Side-chain substitutions in a minibinder against a cupin domain

The surface that the binder covered on its target, a cupin domain-containing protein from Xanthomonadales, was a stretch of largely hydrophobic beta strands bordered by loops and a short helix. Every structure here was computed, and every effect came from comparing predicted interfaces, with nothing measured.

Target sequence: MAFEGDASEAFAEVAPYRDGAVYVSYYSGSSEWERHPNGDEVVMVLEGTTTVILLGNAGEERFSLVEQELIVIPKGVWHRFEGSDRLKVMTITPQPTEHSLDTPTT

Starting binder, with 84 residues and three helices: SKFMKVLKKFLEKVDKVAEKNSNLSEEMHELAKIPGSKKKRAKLIKDFRAQLRDVFRNFLKDVAKLPGNPLDKEIDKAEKKANQ

Backbone model:
């Protein structure tokens, strides 16, 4: 059963990696804006779907992901997951993580 | 464990790809200052993503050979913690 709620509470740390870790999760819903100032993040879809939104200088770029697809989120780029649908995901996430409830000013 | 060995091997390969692309965000920022650089910026991300795609697919094949669905077990642990 997919976790419903704040996606950050559903992620399990599996192993350390550099200054961050490998995480796995299974959830539906949307996330807050996040960025990782110290490294690139890899988001890898195991099952389900999501849309990853990257916030650049010229606005938002949207990337729909399905099973066996991945995206690289460059260091310092604000991003969020929108409309995740029974998303089973593995990430390699550098720390620290910065959060924003509102769309950030980049 | 066999899963942790598979994961460590995967992370070693990810690390090699990451080192080849260690300046991605800095390159992206500098290119954004140059008019007409959208295609070059897209190619940098696409190349990094493509290198990782093969590594990820091989990892999934290796995990599929393991008994007991170890990734699902880790997800189940997270659900239990979130519900406590």
């Amino acid at each position: 059963m997919a976790f419903e709620g704040d996606a950050s509470e559903a992620f399990a740390e599996v192993a350390p990696y550099r200054d961050g870790a490998v995480y796995v999760s299974y959830y539906s819903g949307s996330s807050e804006w996040e960025r990782h100032p110290n490294g690139d993040e890899v988001v890898m879809v195991l099952e389900g779907t999501t849309t990853v939104i990257l916030l650049g200088n010229a606005g938002e770029e949207r990337f729909s992901l399905v099973e066996q697809e991945l995206i690289v989120i460059p260091k310092g780029v604000w991003h969020r997951f929108e409309g995740s649908d029974r998303l089973k995901v593995m990430t390699i996430t550098p720390q620290p993580t910065e959060h924003s409830l509102d769309t950030p000013t980049t | 464990s066999k899963f942790m060995k598979v994961l460590k091997k995967f992370l070693e390969k990810v690390d090699k790809v990451a080192e080849k692309n260690s300046n991605l965000s800095e390159e992206m920022h500098e290119l954004a200052k140059i008019p007409g650089s959208k295609k070059k910026r897209a190619k940098l991300i696409k190349d990094f993503r493509a290198q990782l795609r093969d590594v990820f697919r091989n990892f999934l094949k290796d995990v599929a050979k393991l008994p007991g669905n170890p990734l699902d077990k880790e997800i189940d642990k997270a659900e239990k913690k979130a519900n406590q």

The first mutant combined L11W and D72Y. Binder L11, on helix 1, lay against target Y17, V22 and I92, while D72, on helix 3, formed a salt bridge with target K88. Grafting the pair onto the starting design greatly loosened its predicted grip. The binder could no longer be placed reliably, so either the bulky tryptophan or the lost charge might have been responsible.

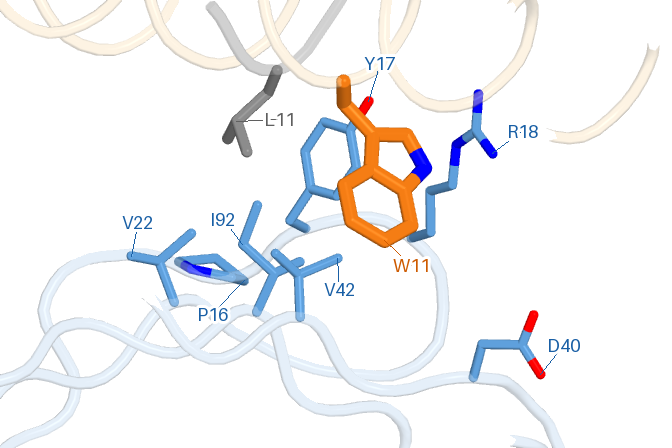
L11W among target Y17, V22 and I92, with the old side chain gray, the new one orange and target residues blue. Only one of the repeated predictions is pictured each time, with dashes for its possible hydrogen bonds; a bond that most other predictions lack is treated as absent in the text.

F56R and R57V altered helix 2, where F56 covered target M44, L46, Q68, L70 and M90, and R57 grazed Q68. The prediction was a probable impairment. R56 hydrogen-bonded to the target's Q68 backbone but gave up L46 and M90, and V57 made no lasting contact. A charge probably suited this greasy patch poorly, although the two substitutions were not separated.

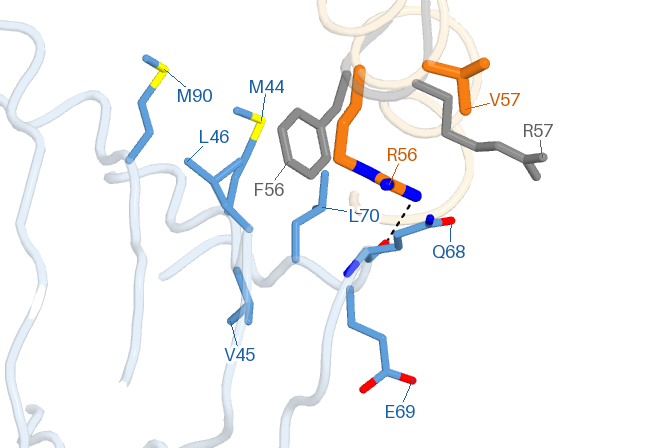
F56R and R57V beside target M44, L46, Q68, L70 and M90.

L11F replaced the leucine facing target Y17, V22 and I92, and R53K replaced a helix 2 arginine that brushed target L70. This mutant's modelled binding fell far short of the running best. No dependable arrangement emerged. An aromatic ring may have been too wide for position 11, though R53K could have contributed.

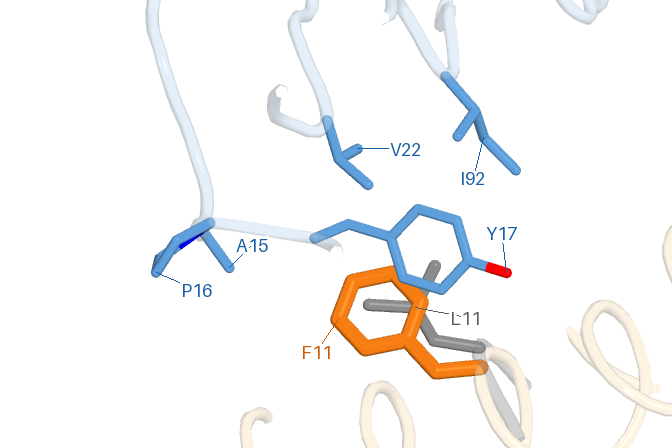
L11F beside target Y17, V22 and I92.

F48L shrank a helix 2 side chain that rested on target V72. According to the prediction, the mutant bound about as well as the running best, and it was not kept. Leucine still reached V72, suggesting that this contact did not require a ring.

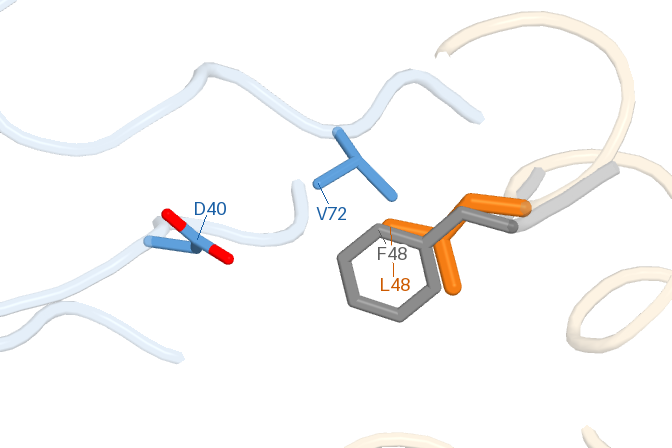
F48L near target D40 and V72.

D15F and F56D came next. Binder D15, on helix 1, hydrogen-bonded to target Y17 and formed a salt bridge with R18, while F56 occupied the patch around target M44 and L70. The mutant was expected to bind far less tightly than the running best. Its placement was uncertain, but removing a charge pair and pushing a carboxylate into a hydrophobic patch were both plausible costs.

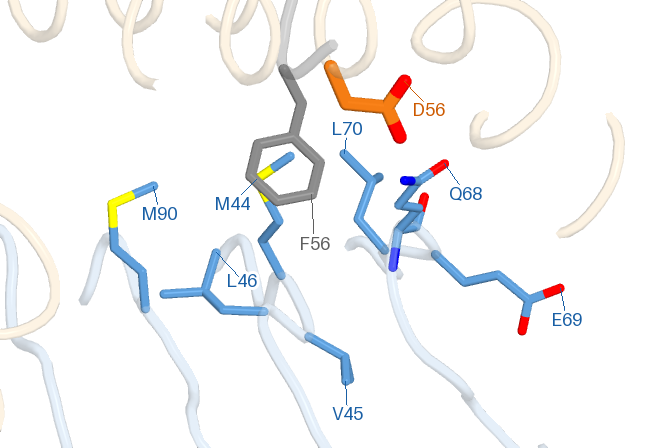
F56D facing target M44, L46, L70 and M90.

L7P changed a helix 1 leucine that touched target V14. Predicted binding worsened sharply, leaving no trustworthy model of the complex. Proline lacks the backbone hydrogen that helical bonding needs, so it probably disturbed the helix as well as the local contact.

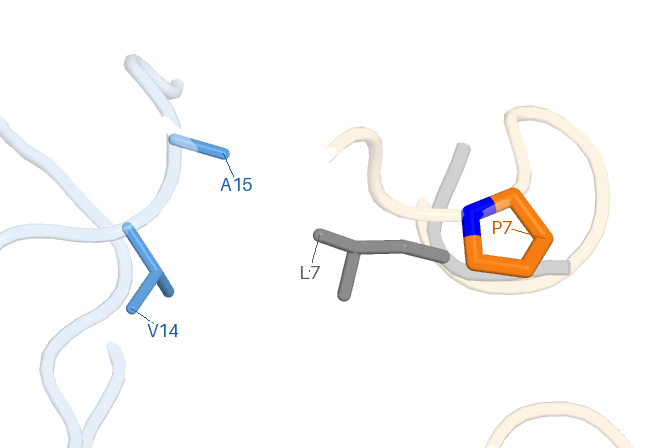
L7P near target V14 and A15.

L11R again replaced the leucine against target Y17, V22 and I92, while L52F enlarged a helix 2 residue lying on target V42 and L70. Adding both to the running best loosened its modelled grip. R11 hydrogen-bonded to the target's P16 backbone but left I92, F52 additionally reached target V72, and binder F3 lost target V14. Every mutant lacking L11 had fared worse, hinting that leucine fitted best, though each carried a second substitution.

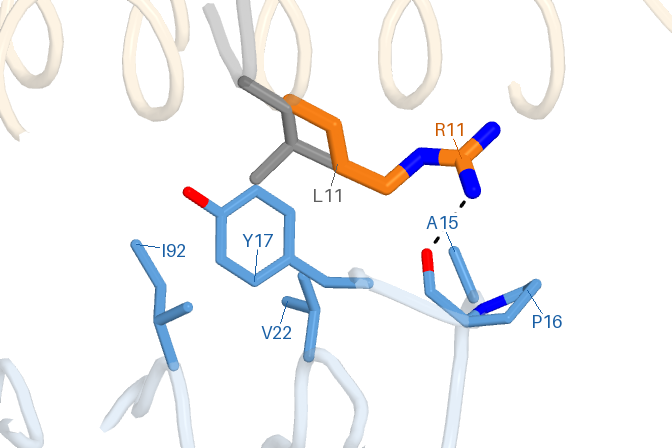
L11R with target P16, Y17, V22 and I92.

D15S and S25Q both fell on helix 1, where D15 engaged target Y17 and R18 and S25 touched target K75. A large impairment was predicted, and the binder's position became uncertain. Serine cannot form aspartate's salt bridge, a loss shared with D15F and a possible explanation, although neither substitution was tested alone.

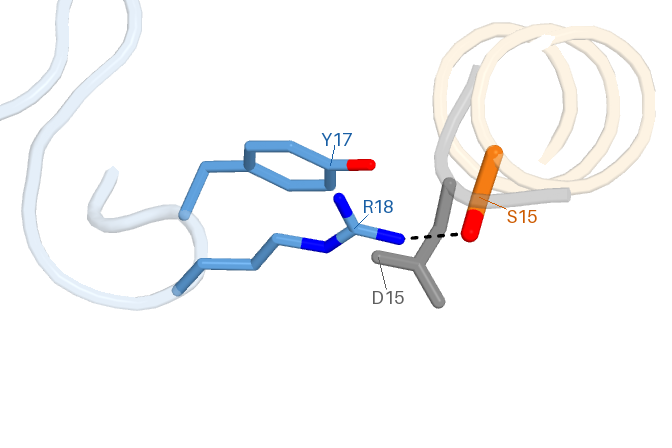
D15S beside target Y17 and R18.

E26Q removed a charge from a helix 1 residue with no persistent target contact. The mutant's computed binding paralleled the running best, which stayed in place. Binder I45 picked up target P74, but Q26 itself remained unengaged, probably explaining the indifference.

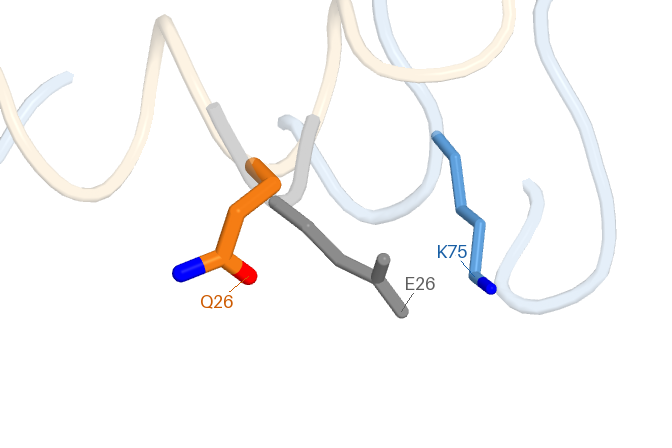
E26Q near target K75.

A78Y enlarged a helix 3 alanine that sat against target A10 and A12. According to the prediction, this mutant bound much like the running best, and it was set aside. Tyrosine added contacts with target E9 and F11, including a hydrogen bond to the E9 backbone. The contacts did not explain why no benefit followed.

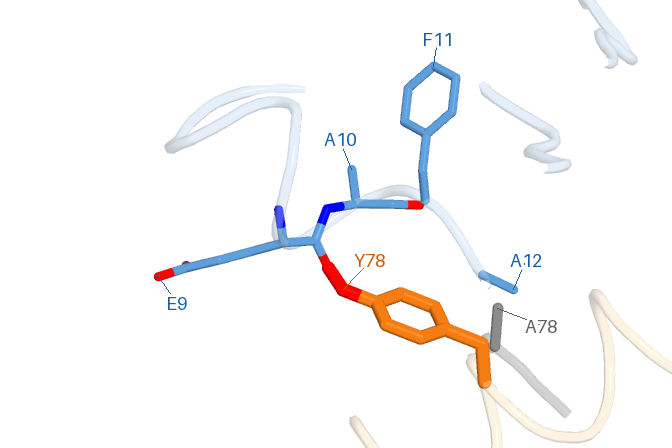
A78Y along target E9, A10, F11 and A12.

R49M replaced a helix 2 arginine that leaned on target L70 and hydrogen-bonded to its backbone. The mutant was expected to bind about as well as the running best, so arginine stayed. Methionine lay across target L70, I71 and V72, perhaps repaying the lost hydrogen bond with hydrophobic contact.

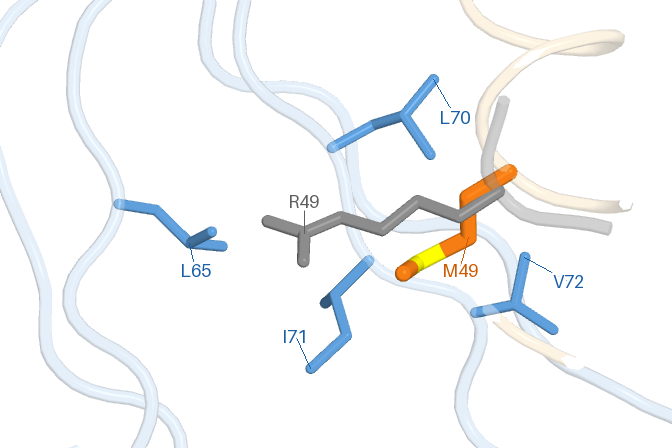
R49M beside target L70, I71 and V72.

A18M lengthened a helix 1 residue that only skimmed target Y17 and R18. Predicted binding improved, and this mutant became the running best. Methionine extended to target D40 and V42, its flexible, nonpolar chain probably filling space that alanine had left empty.

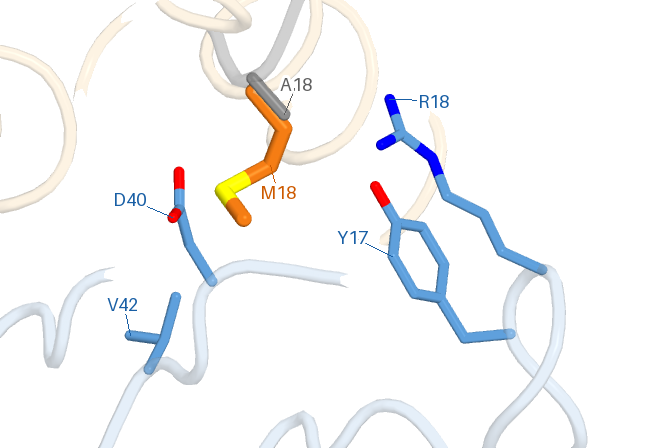
A18M among target Y17, R18, D40 and V42.

F48L was then tried with M18 present, again replacing the ring on target V72. Grafting it onto the running best improved the predicted grip, and it was carried forward. Leucine kept V72, while binder F10, M18 and I75 lost target I92, V42 and S25, respectively, so the contacts offered no simple explanation. Positions 18 and 48 both lay near target D40, and the smaller leucine may have suited its new neighbour. A substitution's value could evidently depend on its background.

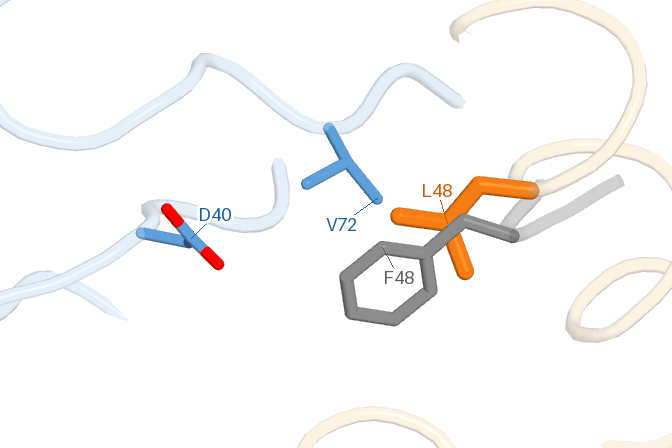
F48L near target D40 and V72.

L71Y changed a helix 3 leucine that touched target L46. The computed result was a probable wash, and leucine stayed. Tyrosine added target V24 and K88, but binder I75 lost target Y26 and K88, among other shifts, so gains and losses may have cancelled.

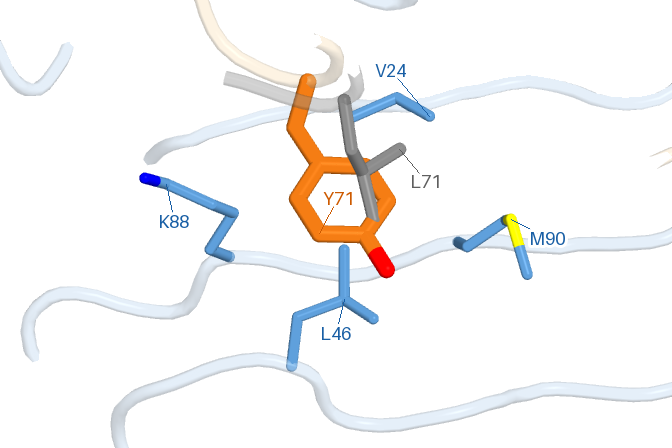
L71Y with target V24, L46 and K88.

M28Y and E74Y were made together. M28, on helix 1, scarcely reached target P74, and E74, on helix 3, lay against target V14. The mutant's modelled binding outperformed the running best, and both substitutions were kept. Y28 settled against target P74 and V77 and hydrogen-bonded to E61, while Y74 retained target V14. Binder H29 and R41 also engaged target K75 and E61, respectively, although some hydrophobic contacts elsewhere lapsed. A ring with a polar tip plausibly suited the mixed surface facing position 28, but neither substitution was isolated.

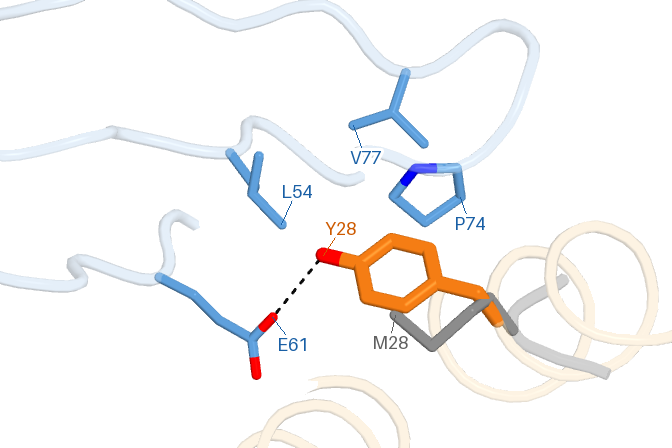
M28Y among target L54, E61, P74 and V77.

Y74L exchanged the newly installed tyrosine on target V14. By the prediction, this mutant bound essentially no differently from the running best, which kept Y74. Leucine held the same contact while others shifted around it, suggesting that the position did not need an aromatic residue.

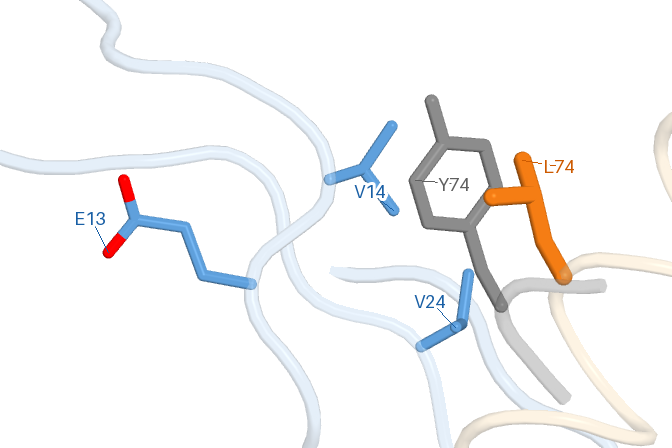
Y74L near target E13, V14 and V24.

V14Y enlarged the binder's own V14, a helix 1 residue touching target I92. The mutant was expected to bind about as tightly as the running best and was not adopted. Tyrosine also reached target Y17 and V42, but binder M18, R41 and I45 lost target V72, E61 and L54, respectively, possibly offsetting the gain.

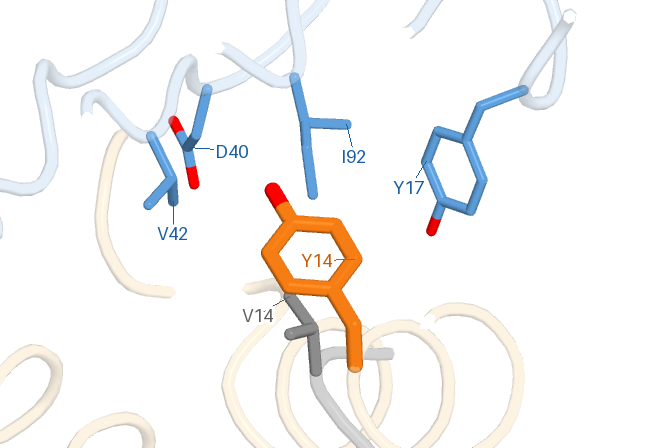
Binder V14Y beside target Y17, V42 and I92.

A42S added a hydroxyl to a helix 2 alanine that touched target F63 and hydrogen-bonded through its backbone to target E61. Predicted binding held, and alanine was retained. Serine made only glancing contact with both residues, while binder I75 regained target K88, perhaps in compensation.

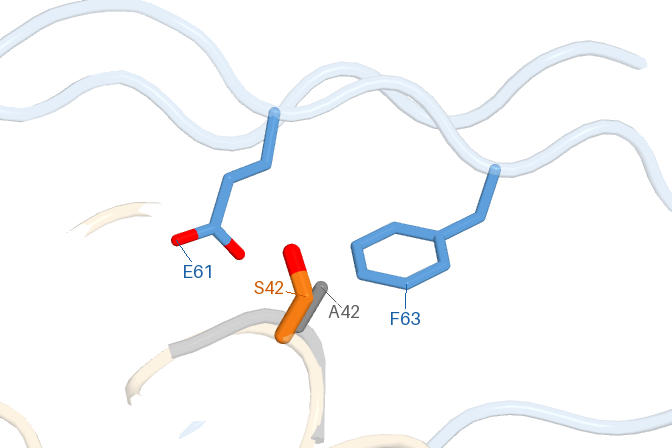
A42S beside target E61 and F63.

R49Y replaced an arginine that by now formed a salt bridge with target E69, hydrogen-bonded to the L70 backbone and lay against L70 and I71. Placing it on the running best left the modelled grip about the same, and it was not kept. Tyrosine rested on E69 and L70 without either polar bond. As with methionine, surface contact may have stood in for them.

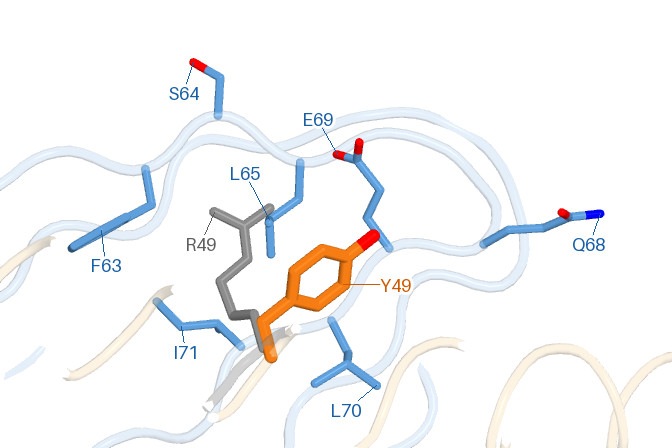
R49Y near target E69, L70 and I71.

The best design overall carried A18M, M28Y, F48L and E74Y, and it was predicted to bind far better than the start.

Final sequence: SKFMKVLKKFLEKVDKVMEKNSNLSEEYHELAKIPGSKKKRAKLIKDLRAQLRDVFRNFLKDVAKLPGNPLDKYIDKAEKKANQ

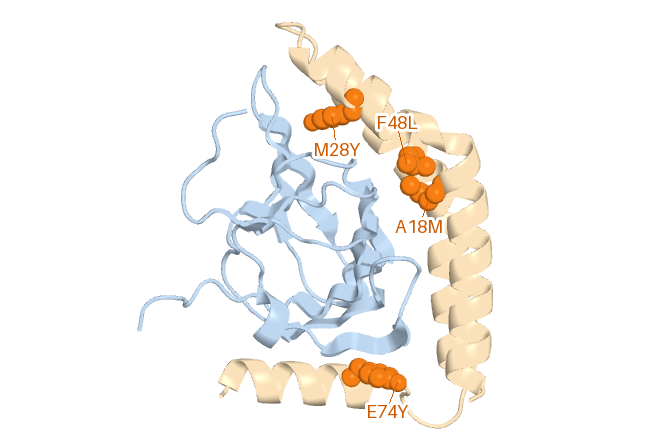
The whole final complex, with the target pale blue, the binder pale orange and the side chains that differ from the start as orange spheres.

The predictions favored a hydrophobic centre, with binder L11 against target Y17, V22 and I92 and binder F56 over target M44, L46 and L70, flanked by binder D15 pairing with target Y17 and R18. Those preferences were inferred from double mutants. Single substitutions supported a long, nonpolar methionine at binder position 18 and, once it was present, leucine at 48 on target V72. Tyrosines at 28 and 74 were favored as a pair, with the former spanning target E61, P74 and V77, although leucine served about as well at 74. Position 49 accepted arginine, methionine or tyrosine, and tyrosine at 14, 71 or 78 brought no predicted gain. The changes to avoid, on this computed evidence, were proline within helix 1, an aromatic residue or arginine at 11, a charge at 56, and loss of the aspartate at 15.